# Tuning a minibinder against a Corynebacterium L,D-transpeptidase

The target was an L,D-transpeptidase from Corynebacterium, possibly a single domain of the enzyme. Its binding site spanned strands and neighbouring loops, mixing tyrosines with polar and charged residues.

Target sequence: LEPRALAVDVDARPRPEPCPASARACVDIDGQRTWLQEGGQVSYGPVQISSGSPGPDTETPRGSFRVTYKVRDEISREFNNAPMPYAVYFTYNSHAFHEGNPNVPSAGCIHLSHDAAVTFFDSLQPGDEVFIY

Starting binder sequence: SFEEELERYEREMEQVDPDDPQAKQEFLRRARDFFRRAAAAGGFSAEFKQRLRVFMFQLFQLFMSRRERRRQADEVQRLDRALD

The 84-residue minibinder met the target through helices 3 and 4. All structures and outcomes here were computed, not measured, with effects on binding judged from predicted interfaces. Each candidate was made from, and compared with, the best design so far, called the incumbent.

## 1. R69K

The binder's R69, on helix 4, formed a salt bridge with target E78 and hydrogen bonds to target N93 and S94. With lysine there, predicted binding was essentially unchanged, and the incumbent stayed. K69 kept the links to E78 and S94 while only resting against N93, suggesting that the lost hydrogen bond mattered little.

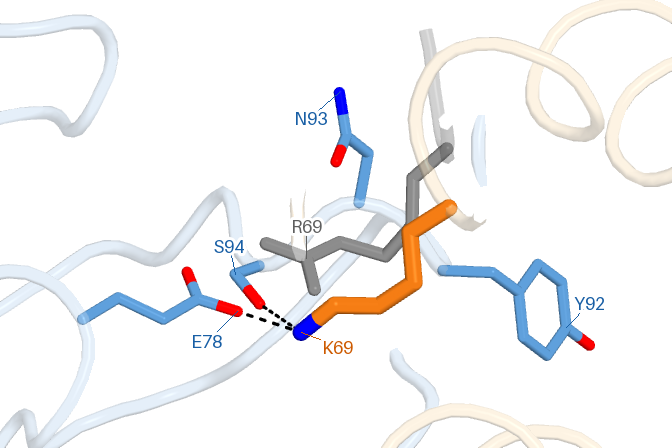
R69K beside target E78, N93 and S94, with the old side chain gray, the new one orange and target residues blue. Each close-up shows one of several predicted models, with close polar atoms joined by dashes; the text follows the consensus of the predictions, so the two can differ.

## 2. R53W/D80E

Binder R53, on helix 3, lay against target Y92 and near the like-charged target R66, while binder D80, on helix 4, hydrogen-bonded to Y92. This candidate scored far below the incumbent and could not be placed reliably on the target. Either the bulky tryptophan or the longer acid may have disturbed the fit around Y92.

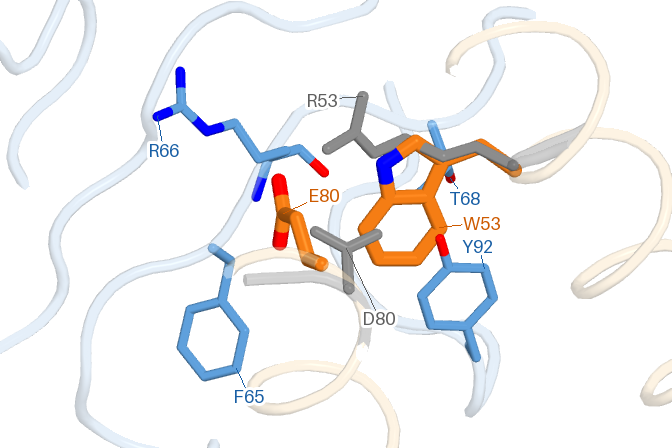
R53W/D80E laid onto the incumbent's pose, near target R66 and Y92.

## 3. Q58L/R66K

On helix 3, binder Q58 only grazed target Y69. The binder's R66, on helix 4, paired with target E78 and hydrogen-bonded to the target backbone at D57 and A107.

Predicted binding was greatly improved, and both changes were carried forward. L58 packed against Y69, while K66 kept the salt bridge without the backbone bonds. Leucine's nonpolar surface plausibly suited the tyrosine ring, though this candidate alone could not separate the two changes.

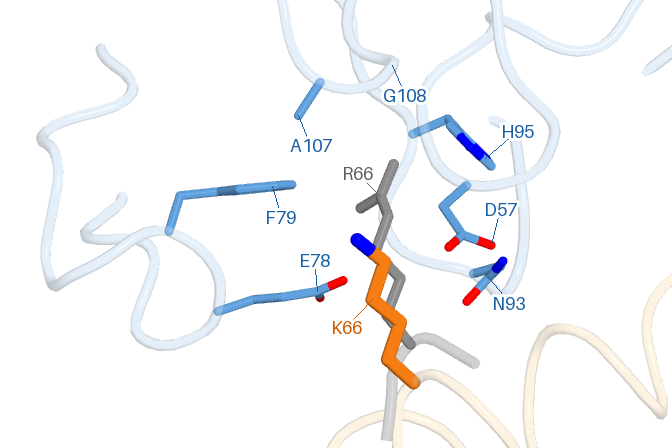
The binder's R66K among target D57, E78 and A107.

## 4. R69M/Q77H

Binder R69 still engaged target E78, N93 and S94. Further along helix 4, Q77 touched target F65 and hydrogen-bonded to the backbone of target S64.

The pair came out far behind in the prediction. M69 lost the salt bridge and hydrogen bonds, H77 retained only the F65 contact, and the binder shifted, breaking its R70 salt bridge to target D57. Removing the charge opposite E78 was a likely cost, but the histidine may have contributed.

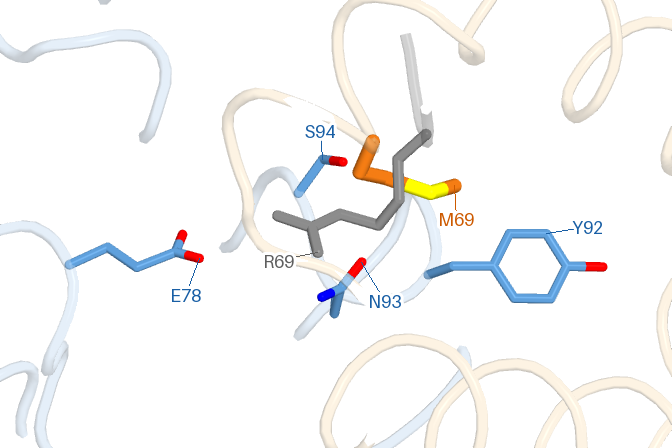
R69M beside target E78, N93 and S94.

## 5. F57Y/F60A

Both phenylalanines sat on binder helix 3, F57 against target T68, Y69, Y89 and Y92, and F60 against Y92. The candidate was far inferior by the score, with no dependable binding pose. An added hydroxyl may have fitted poorly among the tyrosines, or alanine may have left Y92 too exposed.

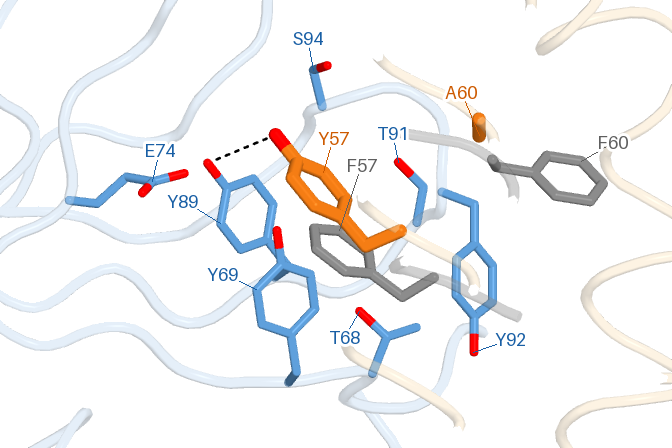
F57Y/F60A with target T68, Y69, Y89 and Y92.

## 6. F60W/Q61Y

Binder F60 leaned on target Y92, and its neighbour Q61 hydrogen-bonded to target S94. Predicted binding was sharply reduced. W60 hardly reached Y92, and Y61 bonded to target E74 instead of S94. The larger rings may have been hard to accommodate, with the new bond too little compensation.

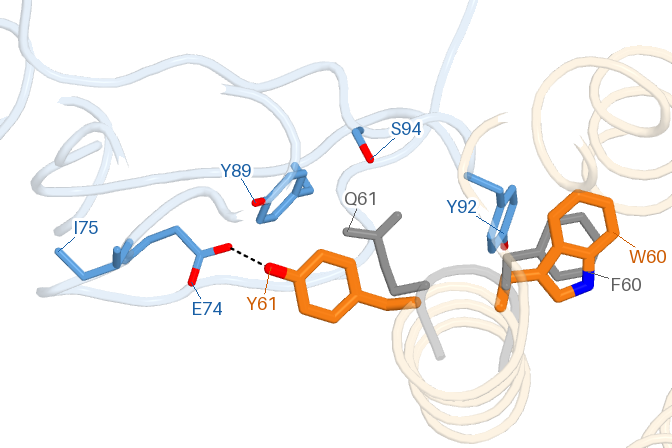
F60W/Q61Y near target E74, Y92 and S94.

## 7. Q50N

Binder Q50, on helix 3, rested against P126 in a target loop. The asparagine version scored above the incumbent and replaced it. N50 kept that contact and added a hydrogen bond to the P126 backbone. Being one carbon shorter probably put its amide in a better position to meet the carbonyl.

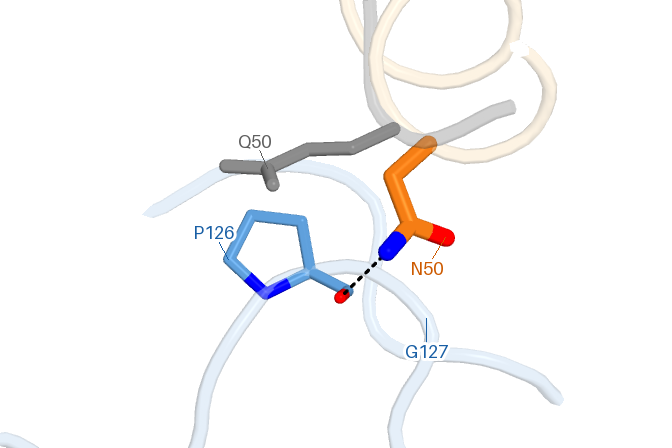
Q50N beside target P126 and G127.

## 8. A73G

Binder A73, within helix 4, had no consistent contact with the target. With glycine, the design was expected to be a weaker binder. G73 made no steady contact either, and binder Q77 lost its bond to the target's S64 backbone. Glycine tends to loosen helices, which could explain an effect one turn away.

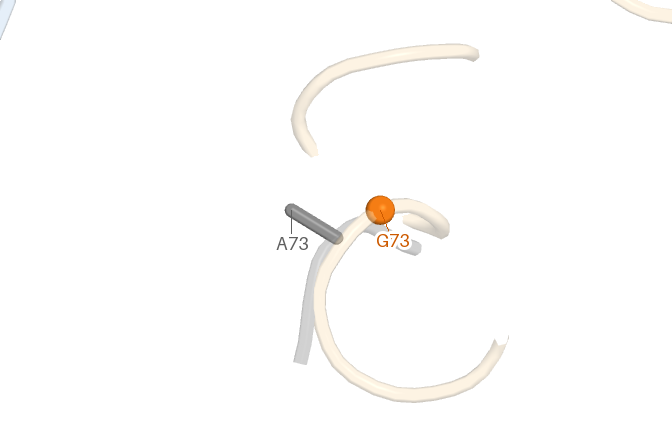
A73G, with no target residue close enough to be drawn.

## 9. V54L/F57D

On helix 3, binder V54 touched target Y69 and P126, while F57 sat among target T68 and the three tyrosines. This candidate came out behind in the prediction.

L54 lost P126, and the new aspartate lost Y89, although it hydrogen-bonded to T68. Several hydrogen bonds elsewhere also rearranged. A small charged group was probably a poor substitute for an aromatic ring, though the leucine's share remained unknown.

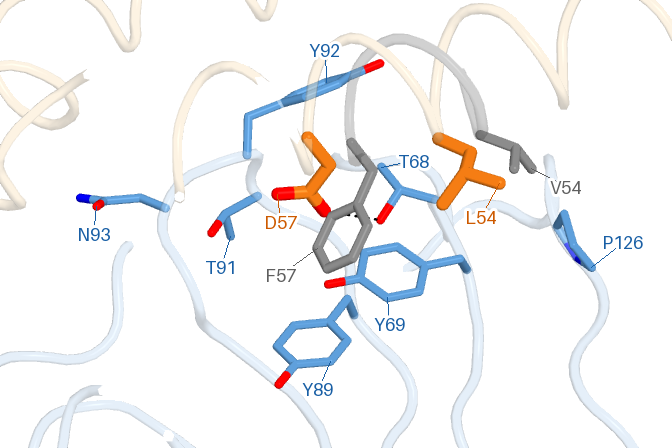
V54L/F57D among target T68, Y69, Y89, Y92 and P126.

## 10. R53Q/K66P/Q77K

Binder R53 lay against target R66, binder K66 against target E78, and binder Q77 against target F65 and the S64 backbone. The triple change scored far below the incumbent, leaving no trustworthy pose to inspect. Proline, which lacks a backbone hydrogen-bond donor, may have distorted helix 4, but the other changes could also have been responsible.

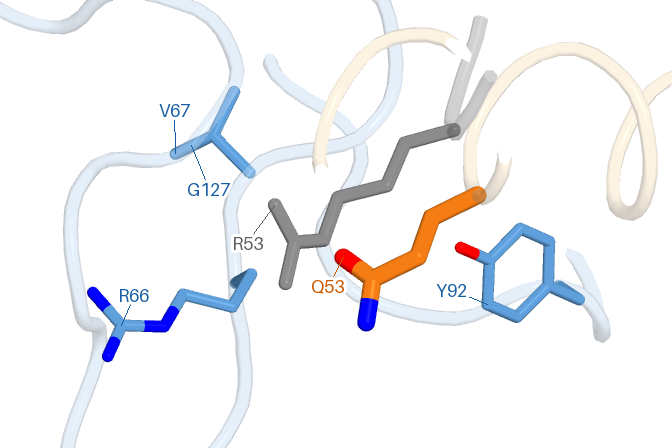
R53Q laid onto the incumbent's pose, near target R66 and Y92.

## 11. F57L

Here binder F57, in contact with target T68, Y69, Y89 and Y92, was changed alone. The result was expected to be a much weaker binder. L57 still reached the tyrosines but lost T68, and among other rearrangements binder L58 came away from Y69. Hydrophobicity alone seemed insufficient: the site apparently preferred phenylalanine's broad, flat ring.

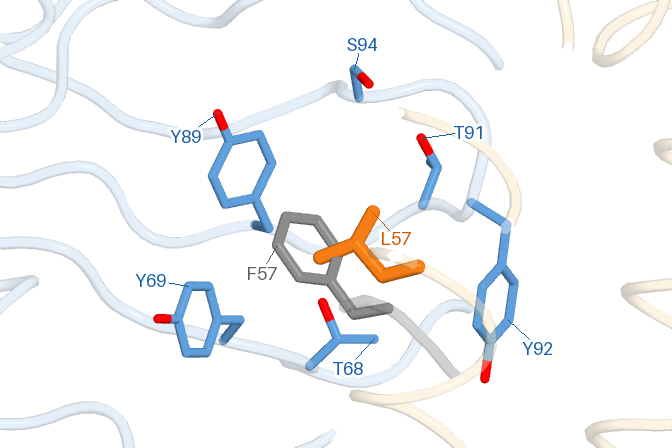
F57L among target T68, Y69, Y89 and Y92.

## 12. L28I/L58Q

Binder L28, on helix 2, made no lasting target contact, whereas L58 packed against target Y69. Predicted binding was reduced. I28 stayed out of the interface, and the restored Q58 merely brushed Y69. This supported the case for leucine at 58, although I28 could have affected the binder's own fold.

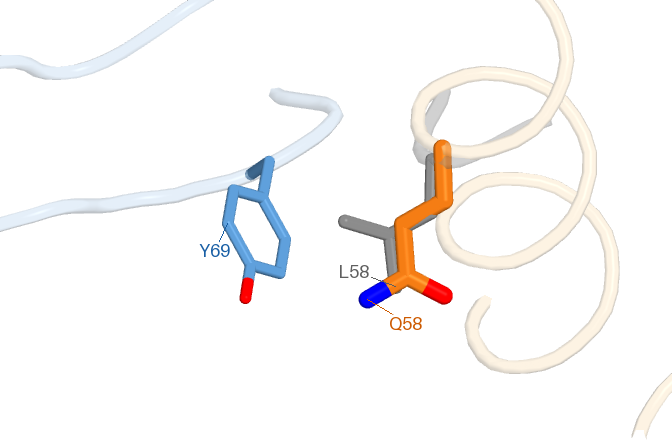
L58Q beside target Y69.

## 13. M56V/F57N/D80W

Binder M56 and F57 on helix 3 and D80 on helix 4 all touched target Y92, with F57 also reaching T68, Y69 and Y89. By the score, the candidate was far inferior, and its placement was uncertain. Altering three neighbours of Y92 together probably dismantled the packing around it.

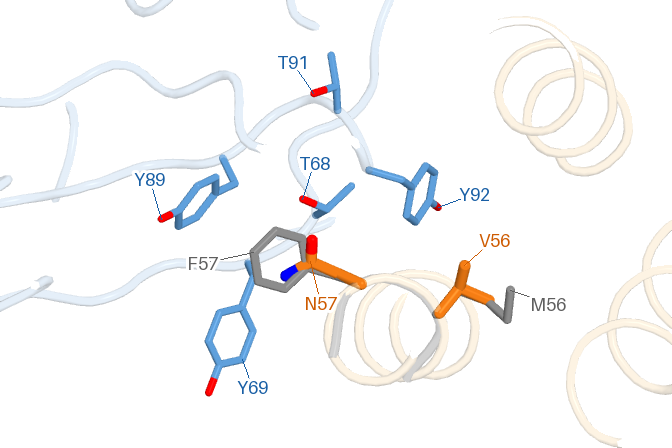
M56V/F57N laid onto the incumbent's pose, near target Y69, Y89 and Y92.

## 14. V54T/V76A

Binder V54 contacted target Y69 and P126, and V76, on helix 4, contacted target Y92. The candidate came out ahead in the prediction and became the incumbent.

T54 gave up P126 but kept Y69 and hydrogen-bonded to the backbone of target T68, while A76 still touched Y92. Threonine offers a hydroxyl on a valine-like shape, which may have suited this strand, though the smaller alanine could also have helped.

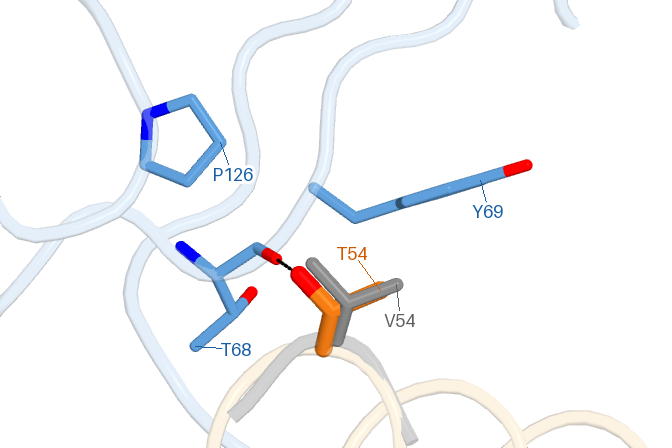
V54T beside target T68, Y69 and P126.

## 15. L62K/R69K/A73G

Binder L62, on helix 3, had no regular target partner, R69 engaged target E78, N93 and S94, and A73 skimmed N93. The candidate scored about level with the incumbent and was not kept. K69 preserved arginine's contacts, while K62 and G73 made no steady ones. The contacts did not explain why glycine was tolerated here but not in candidate 8.

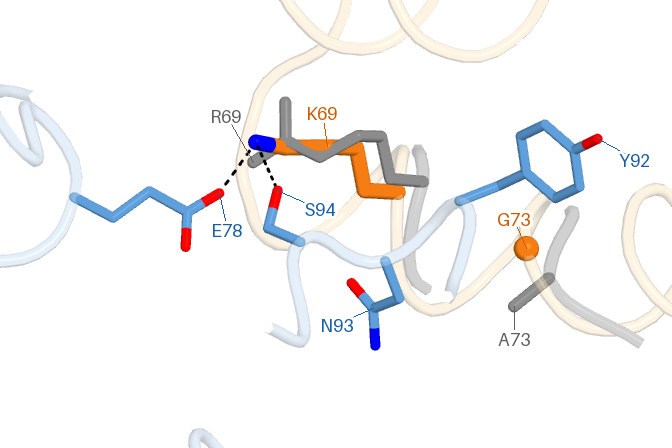
R69K/A73G with target E78, N93 and S94.

## 16. Q61K/R69K/Q72A

Binder Q61 hydrogen-bonded to target S94, R69 met target E78, N93 and S94, and Q72, on helix 4, had no stable contact. Predicted binding was improved, and all three changes were kept.

K61 formed a salt bridge with target E74 and a backbone hydrogen bond with target R77. K69 held E78 and S94, and A72 remained outside the interface. Since R69K alone had been neutral earlier, the new charge pair was a plausible explanation, but Q61K was never tested separately.

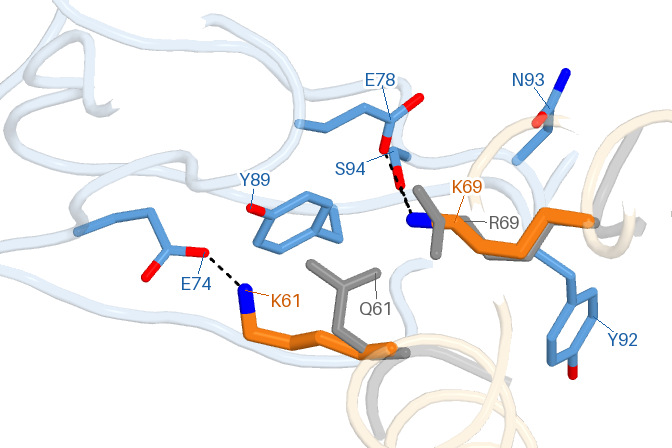
Q61K/R69K near target E74, E78 and S94.

## The final design

Candidate 16 was the best overall, carrying Q50N/V54T/Q58L/Q61K/R66K/R69K/Q72A/V76A. It was expected to be a much stronger binder than the starting design, and its interface was predicted with confidence.

Final binder sequence: SFEEELERYEREMEQVDPDDPQAKQEFLRRARDFFRRAAAAGGFSAEFKNRLRTFMFLLFKLFMSKREKRRAADEAQRLDRALD

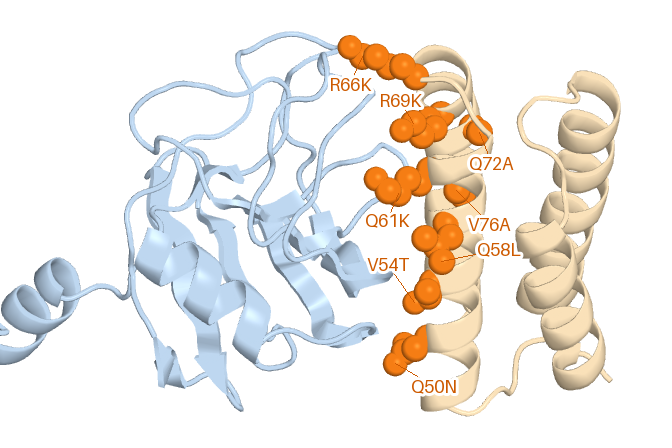
The final complex, with the target pale blue, the binder pale orange and side chains that differ from the start as orange spheres.

## What this target wants from a binder

The predictions favored close packing against target Y69, Y89 and Y92. Phenylalanine at binder position 57 had the clearest support, with leucine at 58 beside it. Binder M56, F60, A76 and the hydrogen-bonding D80 surrounded Y92, although none was changed alone.

Around that core, they favored short polar side chains that reached the target backbone, namely binder N50 and, less certainly, T54. Positive residues suited the acidic loop: binder K61 faced target E74, while K66 and either lysine or arginine at 69 faced target E78. Binder Q77 on target F65 and the untested salt bridge from binder D84 to target R66 persisted from the start.

The predictions argued against replacing F57, even with leucine. Combinations that put tryptophan near target Y92, removed the charge at binder position 69 or placed proline in helix 4 also fared badly, and glycine at 73 showed no benefit.